Student: The target is a DUF2132 domain-containing protein: MHHDPLHGVKLAEILTLLEKTLGWKTMGETLNINCFINHPRLKSSLTFLRKTPWARTKVEILYLKTFHAHHPATKKLVRNLIEQKKNNTPQKAPEADTFNWPNLKNK

The starting antibody Fv, numbered sequentially along its heavy (H:) and light (L:) chains, is: VH: QVQLVQSGAEVKKPGASVKVSCKASGYDFTYFLNHWVRQAPGQRLEWMGDIVVALGSAGYNQKFKGRVTITRDTSASTAYMELSSLRSEDTAVYYCARLKNFVLSSWGQGTLVTVSS VL: DIVMTQSPLSLPVTPGEPASISCRSRQSLQEDFGVVRLAWYLQKPGQSPQLLIYKASDRASGVPDRFSGSGSGTDFTLKISRVEAEDVGVYYCFQFESAPPTFGGGTKLEIK

Co-folded model of the target and the binder:
């Protein structure tokens, strides 16, 4: 197995699965993200996440822990995401429709 | 009303396989994880594995990885757990459960599998 | 695997008296986003487990307020303020924070 659970998964797919599974309110309260609480919409939430690396990282961690908790790569991915968020300076957002873990891909 | 209905009790010989079904109703089966937990007589509950129904991706407790297979049929709103190479110590009640809001909130009624000569 | 250890293993209680059940994890349960994925279940004789407490302290729908949960890190407690006859059964703690999810060994609550 050379692929991780985030490889090739679009941010829109992540957000849709999370919303369907948890609902906007649970997501917003869990992640402390106001746009999921105040009049949440898929399009506006995607726009926000694409521009907001710390929020996107929270969503990706939640996705991994919700849907891929048992996957061999998940523990390391979550740790890397947590370290990236802790030490993050403003960076250009990842590609809008494709999530790739920069240092975890096996190309 | 959320409901998980499992297939009936099974009696098997050592070396055989068993496949337990778990039919979901009262919720959108596709968007929730389906989990499997067993309980041998007088023993604690033991997590076996799960499946992310939307993705078809299953994960297993390493104790069972070589013998357990979890699948689903989304059109039938049904998950399946198959345990192969049965041993007498596999005699247990097998439960399916739905994960919602980070907990196993709804459980099937259980399926007794008895493995004996 | 995170080992979950419960105490006591058997808990005989006089009706109307309080009960307290401990659950300890070998490793700290990380609080992702301030949420601890620690639950308590009651399995009454001959029944499937039923959810009592989730997120360490939140009561599930329909669970009487005499049940309460608390704790963080490695130490978690379930309390019953006044035990009733219908509370008989085996209580399990369950962590879903780290794969694989694991249950405690159980605490059998009995009426003496």
């Amino acid at each position: 197995m050379h692929h991780d659970p985030l490889h090739g998964v679009k941010l829109a797919e992540i957000l849709t699965l999370l919303e369907k599974t948890l609902g906007w309110k649970t997501m917003g309260e869990t992640l402390n993200i106001n746009c999921f609480i105040n009049h949440p919409r898929l399009k506006s939430s995607l726009t926000f996440l694409r521009k907001t690396p710390w929020a996107r990282t929270k969503v990706e961690i939640l996705y991994l822990k919700t849907f891929h908790a048992h996957h061999p790569a998940t523990k390391k991915l979550v740790r890397n995401l947590i370290e990236q968020k802790k030490n993050n300076t403003p960076q250009k957002a990842p590609e809008a429709d494709t999530f790739n873990w920069p240092n975890l891909k096996n190309k | 009303q959320v409901q998980l209905v499992q297939s009936g009790a099974e009696v098997k010989k050592p070396g055989a396989s068993v496949k337990v079904s778990c039919k979901a109703s009262g919720y959108d089966f596709t968007y929730f994880l389906n989990h499997w937990v067993r309980q041998a007589p007088g023993q604690r509950l033991e997590w076996m594995g799960d499946i992310v129904v939307a993705l078809g991706s299953a994960g297993y407790n390493q104790k069972f990885k070589g013998r357990v297979t979890i699948t689903r049929d989304t059109s039938a709103s049904t998950a399946y757990m198959e345990l192969s190479s049965l041993r007498s110590e596999d005699t247990a009640v097998y439960y399916c459960a739905r994960l919602k809001n980070f907990v196993l909130s709804s459980w099937g009624q259980g399926t007794l599998v008895t493995v004996s000569s | 695997d995170i080992v979950m250890t419960q105490s006591p293993l058997s808990l005989p209680v006089t009706p109307g008296e309080p009960a307290s059940i401990s659950c300890r994890s070998r490793q700290s349960l990380q609080e992702d986003f301030g949420v601890v994925r620690l639950a308590w279940y009651l399995q009454k004789p001959g029944q499937s487990p039923q959810l009592l407490i989730y997120k360490a302290s939140d009561r599930a729908s329909g669970v009487p307020d005499r049940f309460s949960g608390s704790g963080s890190g490695t130490d978690f407690t379930l309390k019953i303020s006044r035990v009733e006859a219908e509370d008989v059964g085996v209580y399990y703690c369950f962590q879903f924070e780290s794969a694989p999810p694991t249950f405690g060994g159980g605490t059998k609550l009995e009426i003496k």

Tutor: Every structure and every effect on binding we discuss is predicted by computer rather than measured.

Student: What does mutating H:glycine 59 to alanine do?

Tutor: The mutant ties in silico with the starting design, which remains our template. In CDR-H2, H:Gly59 only grazes target His70, whereas alanine rests its methyl group against it. Elsewhere, H:Phe102 loses its packing with target Leu62, and L:Phe33 with target Lys58, which may offset the gain.

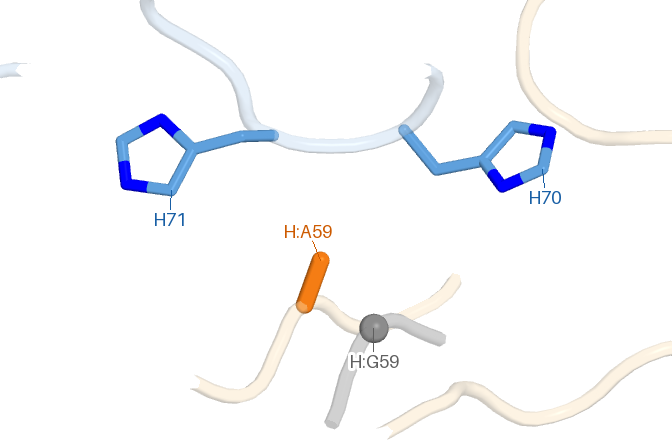
H:glycine 59 to alanine near target His70 and His71, with the old side chain gray, the new one orange and target residues blue. Dashes in these pictures mark polar contacts in a single prediction; only those that persist from model to model count as bonds in the text.

Student: And L:serine 98 to glutamine?

Tutor: Computed performance is essentially unchanged. Both side chains at this CDR-L3 position just brush target Lys75, so the longer amide appears to find nothing useful to hold.

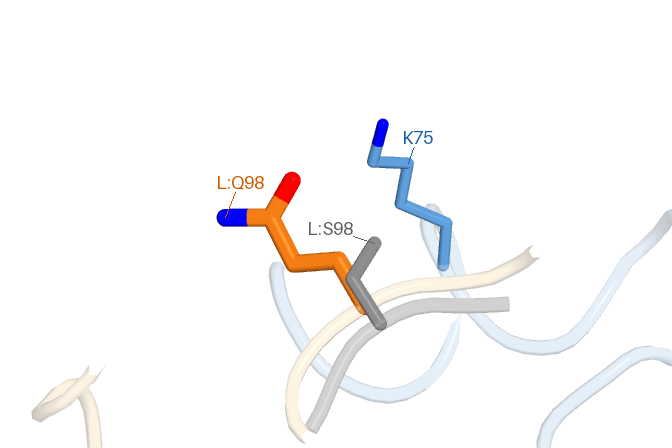
L:serine 98 to glutamine, beside target Lys75.

Student: What about H:glycine 59 to glutamine?

Tutor: It matches the template in silico. Glutamine reaches much farther than glycine and lies against target His70 and His71. Since neither alanine nor glutamine helps, extra contact from this position seems to be worth little, and glycine stays.

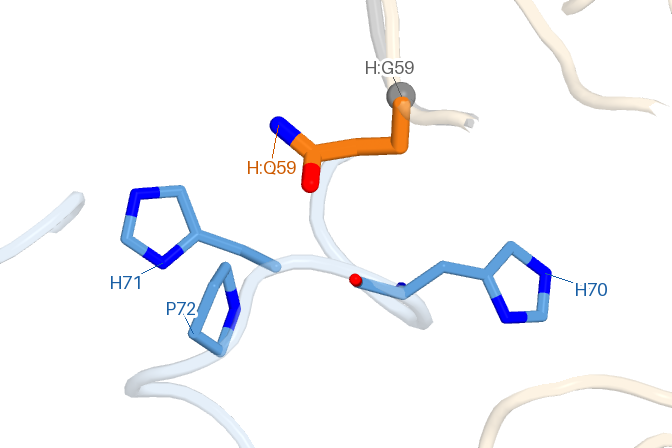
H:glycine 59 to glutamine, with target His70, His71 and Pro72.

Student: How does L:glutamate 31 to aspartate fare?

Tutor: This mutant outperforms the template in silico and takes its place. L:Glu31, in CDR-L1, has no lasting contact with the target, while aspartate lightly touches target Lys65. The shorter side chain may hold its negative charge more favorably near that lysine, but so faint a contact does not fully explain the gain.

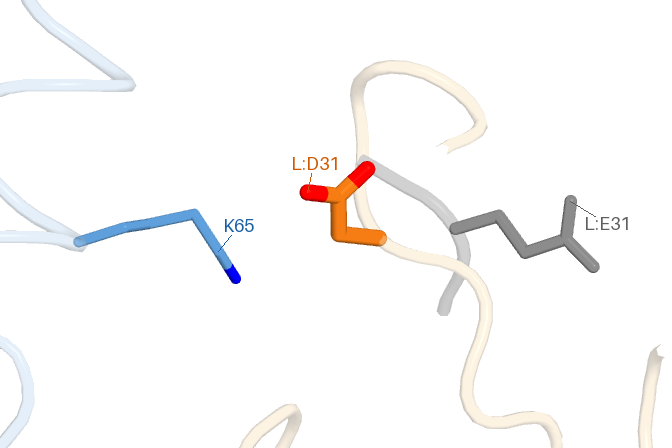
L:glutamate 31 to aspartate, beside target Lys65.

Student: With L:Asp31 in place, what comes of H:phenylalanine 102 to asparagine?

Tutor: In silico, it underperforms the template. The ring of H:Phe102, in CDR-H3, sits against target Leu22 and Leu62, whereas asparagine only skims target Leu22 and Thr66. A small polar amide is probably a poor cover for these greasy helical residues.

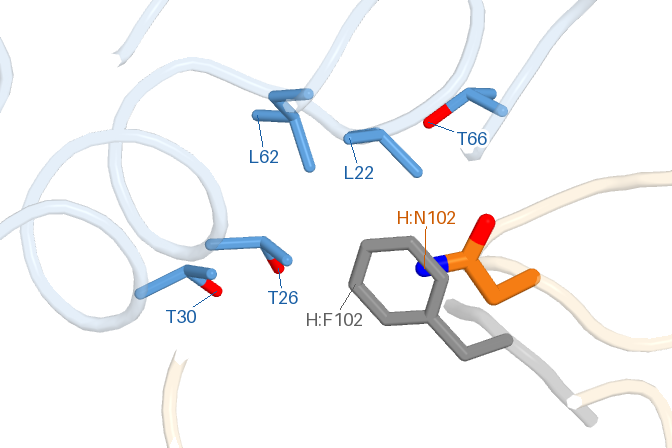
H:phenylalanine 102 to asparagine, among target Leu22, Thr26, Thr30, Leu62 and Thr66.

Student: And H:phenylalanine 102 to threonine?

Tutor: Threonine also underperforms in silico. It gives up the packing on target Leu22 and Leu62 and makes no consistent contact in return. Both replacements suggest that reaching these leucines takes a large hydrophobic side chain, and phenylalanine is kept.

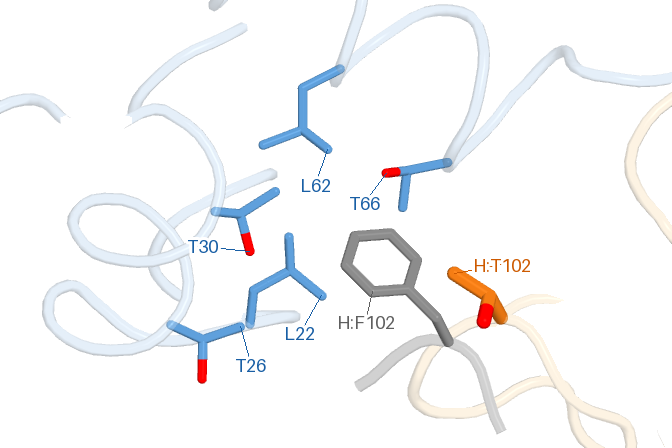
H:phenylalanine 102 to threonine, among target Leu22, Thr26, Thr30, Leu62 and Thr66.

Student: What happens with H:valine 52 to isoleucine?

Tutor: The mutant underperforms in silico, so valine stays. H:Val52, in CDR-H2, leans on target Phe67; isoleucine keeps that contact and adds target His68. Elsewhere, H:Tyr31 gains packing with target Thr16, H:Phe32 meets target Lys20, and the backbones of H:Asn101 and target Thr21 form a hydrogen bond. However, L:Asp32 loses its salt bridge to target Lys65. The extra bulk may nudge the interface and cost a charge pair worth more than the new contacts.

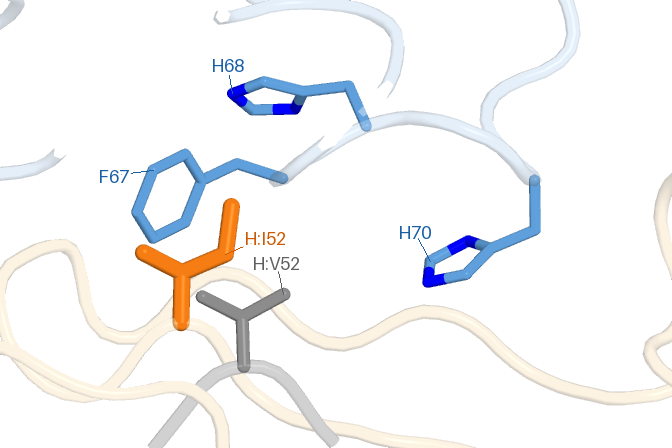
H:valine 52 to isoleucine, with target Phe67, His68 and His70.

Student: How about H:aspartate 50 to asparagine?

Tutor: It comes out level with the template in silico and is not adopted. H:Asp50, in CDR-H2, hydrogen-bonds to target His70, while the neutral asparagine makes only glancing contact. Apparently neither that bond nor the charge is decisive.

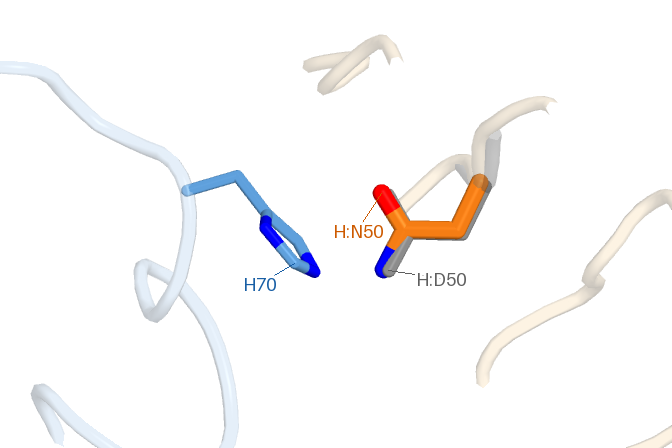
H:aspartate 50 to asparagine, beside target His70.

Student: What is the effect of L:phenylalanine 33 to tyrosine?

Tutor: It underperforms in silico by a wide margin. L:Phe33, in CDR-L1, nestles among target Thr30, Leu31, Lys58, Ile61 and Leu62, all in helices. Tyrosine keeps most of that packing, though not with Leu62, and hydrogen-bonds to the target backbone at Lys58 and Leu62. A buried hydroxyl must shed its water, and in this largely nonpolar pocket the new bonds probably fail to repay the cost.

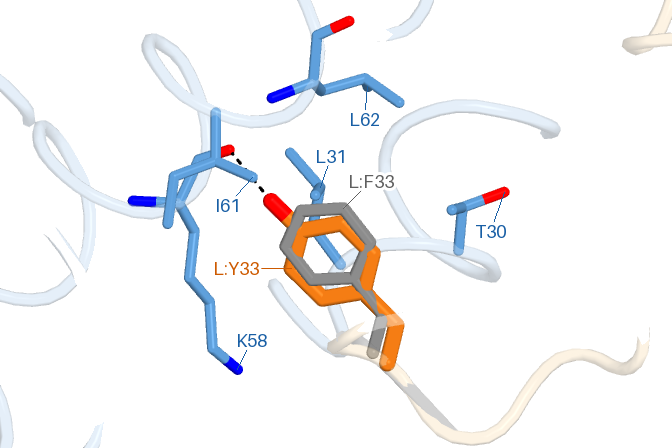
L:phenylalanine 33 to tyrosine, among target Thr30, Leu31, Lys58, Ile61 and Leu62.

Student: And L:phenylalanine 33 to serine?

Tutor: Serine, too, underperforms heavily in silico. The mutant cannot be placed reliably on the target, so its contacts are unknown. Presumably such a small polar side chain cannot fill the space the ring occupies.

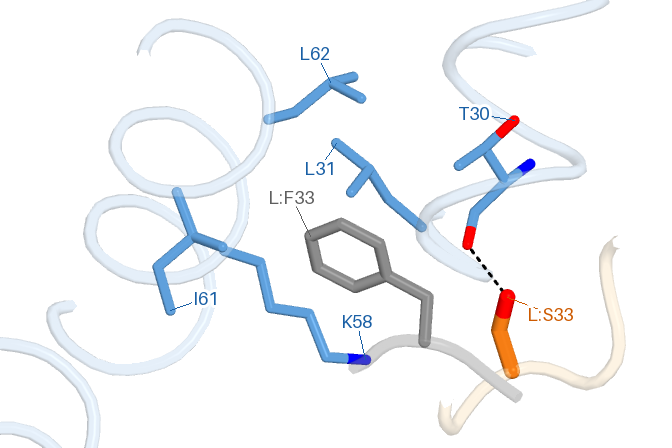
L:phenylalanine 33 to serine, with target Thr30, Leu31, Lys58, Ile61 and Leu62.

Student: What about L:phenylalanine 33 to aspartate?

Tutor: This one underperforms in silico, though less severely than tyrosine or serine. The ring's packing gives way to faint contact with target Thr30 and Leu62, and the antibody shifts. H:Phe32 now meets target Lys20, H:Phe102 meets target Thr26, and L:Asp31 gains a salt bridge to target Lys65 as L:Glu97 loses its own. That rearrangement may soften the loss. Every replacement is more polar than phenylalanine, which suggests the pocket prefers a plain hydrophobic ring, and the template keeps it.

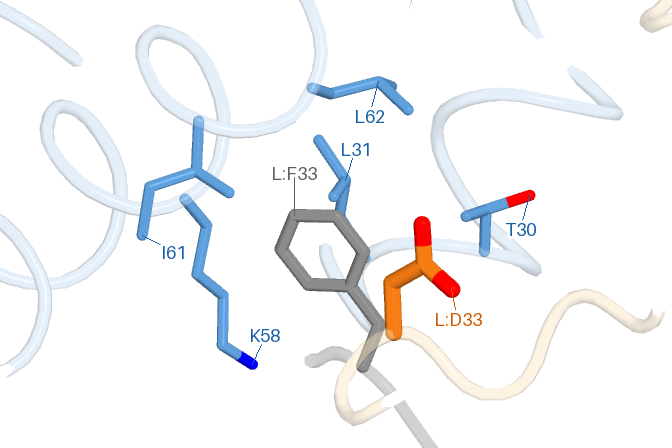
L:phenylalanine 33 to aspartate, with target Thr30, Leu31, Lys58, Ile61 and Leu62.

Student: How does H:leucine 99 to valine do?

Tutor: Mutant and template are on a par in silico, so leucine remains. H:Leu99, in CDR-H3, has no persistent contact, and valine scarcely reaches target Thr21. This position seems to contribute little directly to the interface.

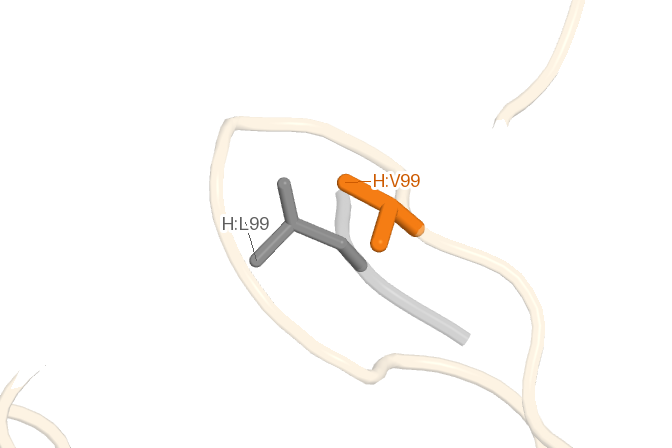
H:leucine 99 to valine, with no target residue near enough to draw.

Student: What does H:leucine 33 to methionine do?

Tutor: It makes no real difference in silico and is not carried forward. Either hydrophobic side chain at this CDR-H1 position rests on target Phe67. The contacts with target Thr16, Lys20 and Thr21 seen in the H:Ile52 mutant appear here as well, again without an overall gain, so they probably add little.

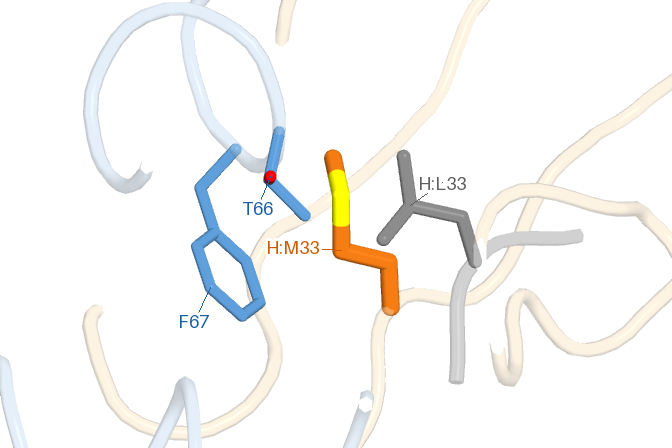
H:leucine 33 to methionine, beside target Thr66 and Phe67.

Student: And H:tyrosine 31 to histidine?

Tutor: The result in silico is a draw, and tyrosine stays. H:Tyr31, in CDR-H1, lies against target Leu17 and Lys20, and its backbone hydrogen-bonds to target Thr21. Histidine retains the Lys20 contact and a backbone bond to Thr21 but lets go of Leu17, while H:Asp50 loses its bond to target His70. The smaller ring seems to preserve what matters here.

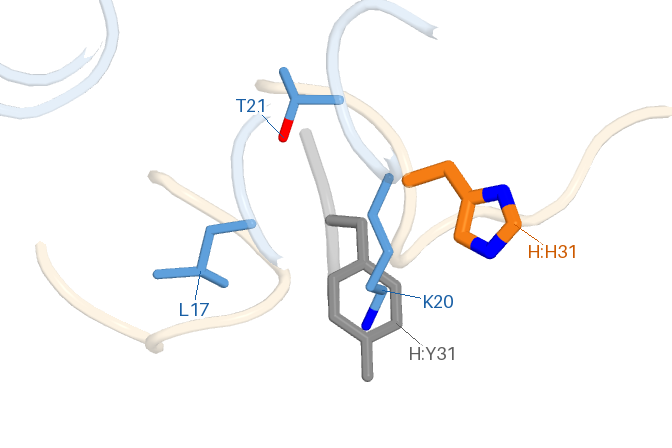
H:tyrosine 31 to histidine, with target Leu17, Lys20 and Thr21.

Student: What happens with L:alanine 99 to leucine?

Tutor: It outperforms the template in silico by a large margin and replaces it. In the outgoing template, L:Ala99 of CDR-L3 only brushes target Ala69, whereas leucine settles against both Ala69 and His70 in that target loop. The larger nonpolar side chain plausibly fills a gap that alanine leaves open. The gain comes even though L:Glu97 loses its salt bridge to target Lys65.

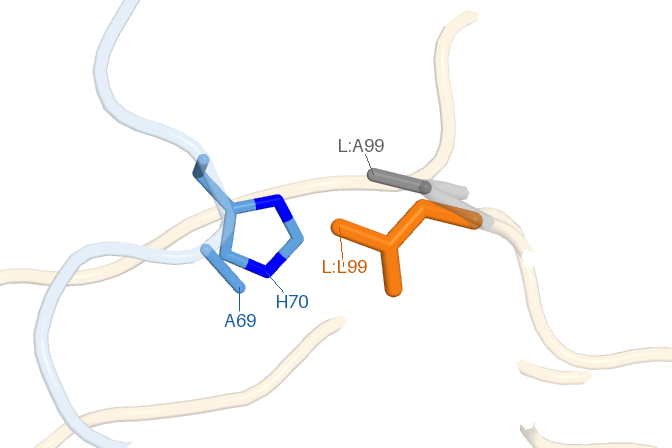
L:alanine 99 to leucine, beside target Ala69 and His70.

Student: Which design is best overall?

Tutor: The one combining L:glutamate 31 to aspartate with L:alanine 99 to leucine. It far outperforms the starting design in silico, and its interface is predicted with confidence. Its sequence is: VH: QVQLVQSGAEVKKPGASVKVSCKASGYDFTYFLNHWVRQAPGQRLEWMGDIVVALGSAGYNQKFKGRVTITRDTSASTAYMELSSLRSEDTAVYYCARLKNFVLSSWGQGTLVTVSS VL: DIVMTQSPLSLPVTPGEPASISCRSRQSLQDDFGVVRLAWYLQKPGQSPQLLIYKASDRASGVPDRFSGSGSGTDFTLKISRVEAEDVGVYYCFQFESLPPTFGGGTKLEIK

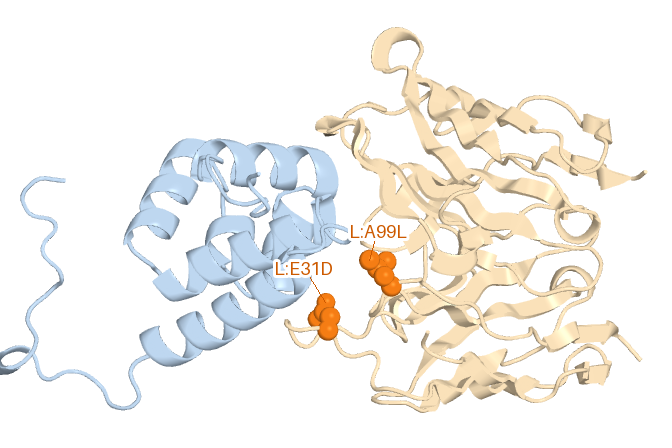
The whole final complex, with the target pale blue, the binder pale orange and side chains that differ from the start as orange spheres.

Student: So what does this target want from a binder?

Tutor: The predictions favor well-fitted hydrophobic side chains: L:Phe33 in the pocket lined by target Thr30, Leu31, Lys58, Ile61 and Leu62; H:Phe102 against target Leu62; and L:Leu99 on target Ala69 and His70. They also favor short acidic side chains near target Lys65, with L:Asp32 forming the salt bridge and L:Asp31 alongside, and a compact H:Val52 on target Phe67.

They tolerate the substitutions tried at H:Tyr31, H:Leu33, H:Asp50, H:Gly59, H:Leu99 and L:Ser98 without rewarding them. They disfavor small polar replacements for either key phenylalanine, even an added hydroxyl on L:Phe33, and the bulkier isoleucine in place of H:Val52. Additional contacts alone do not reliably improve predicted binding; the predictions favor side chains whose size and polarity suit the surface they meet.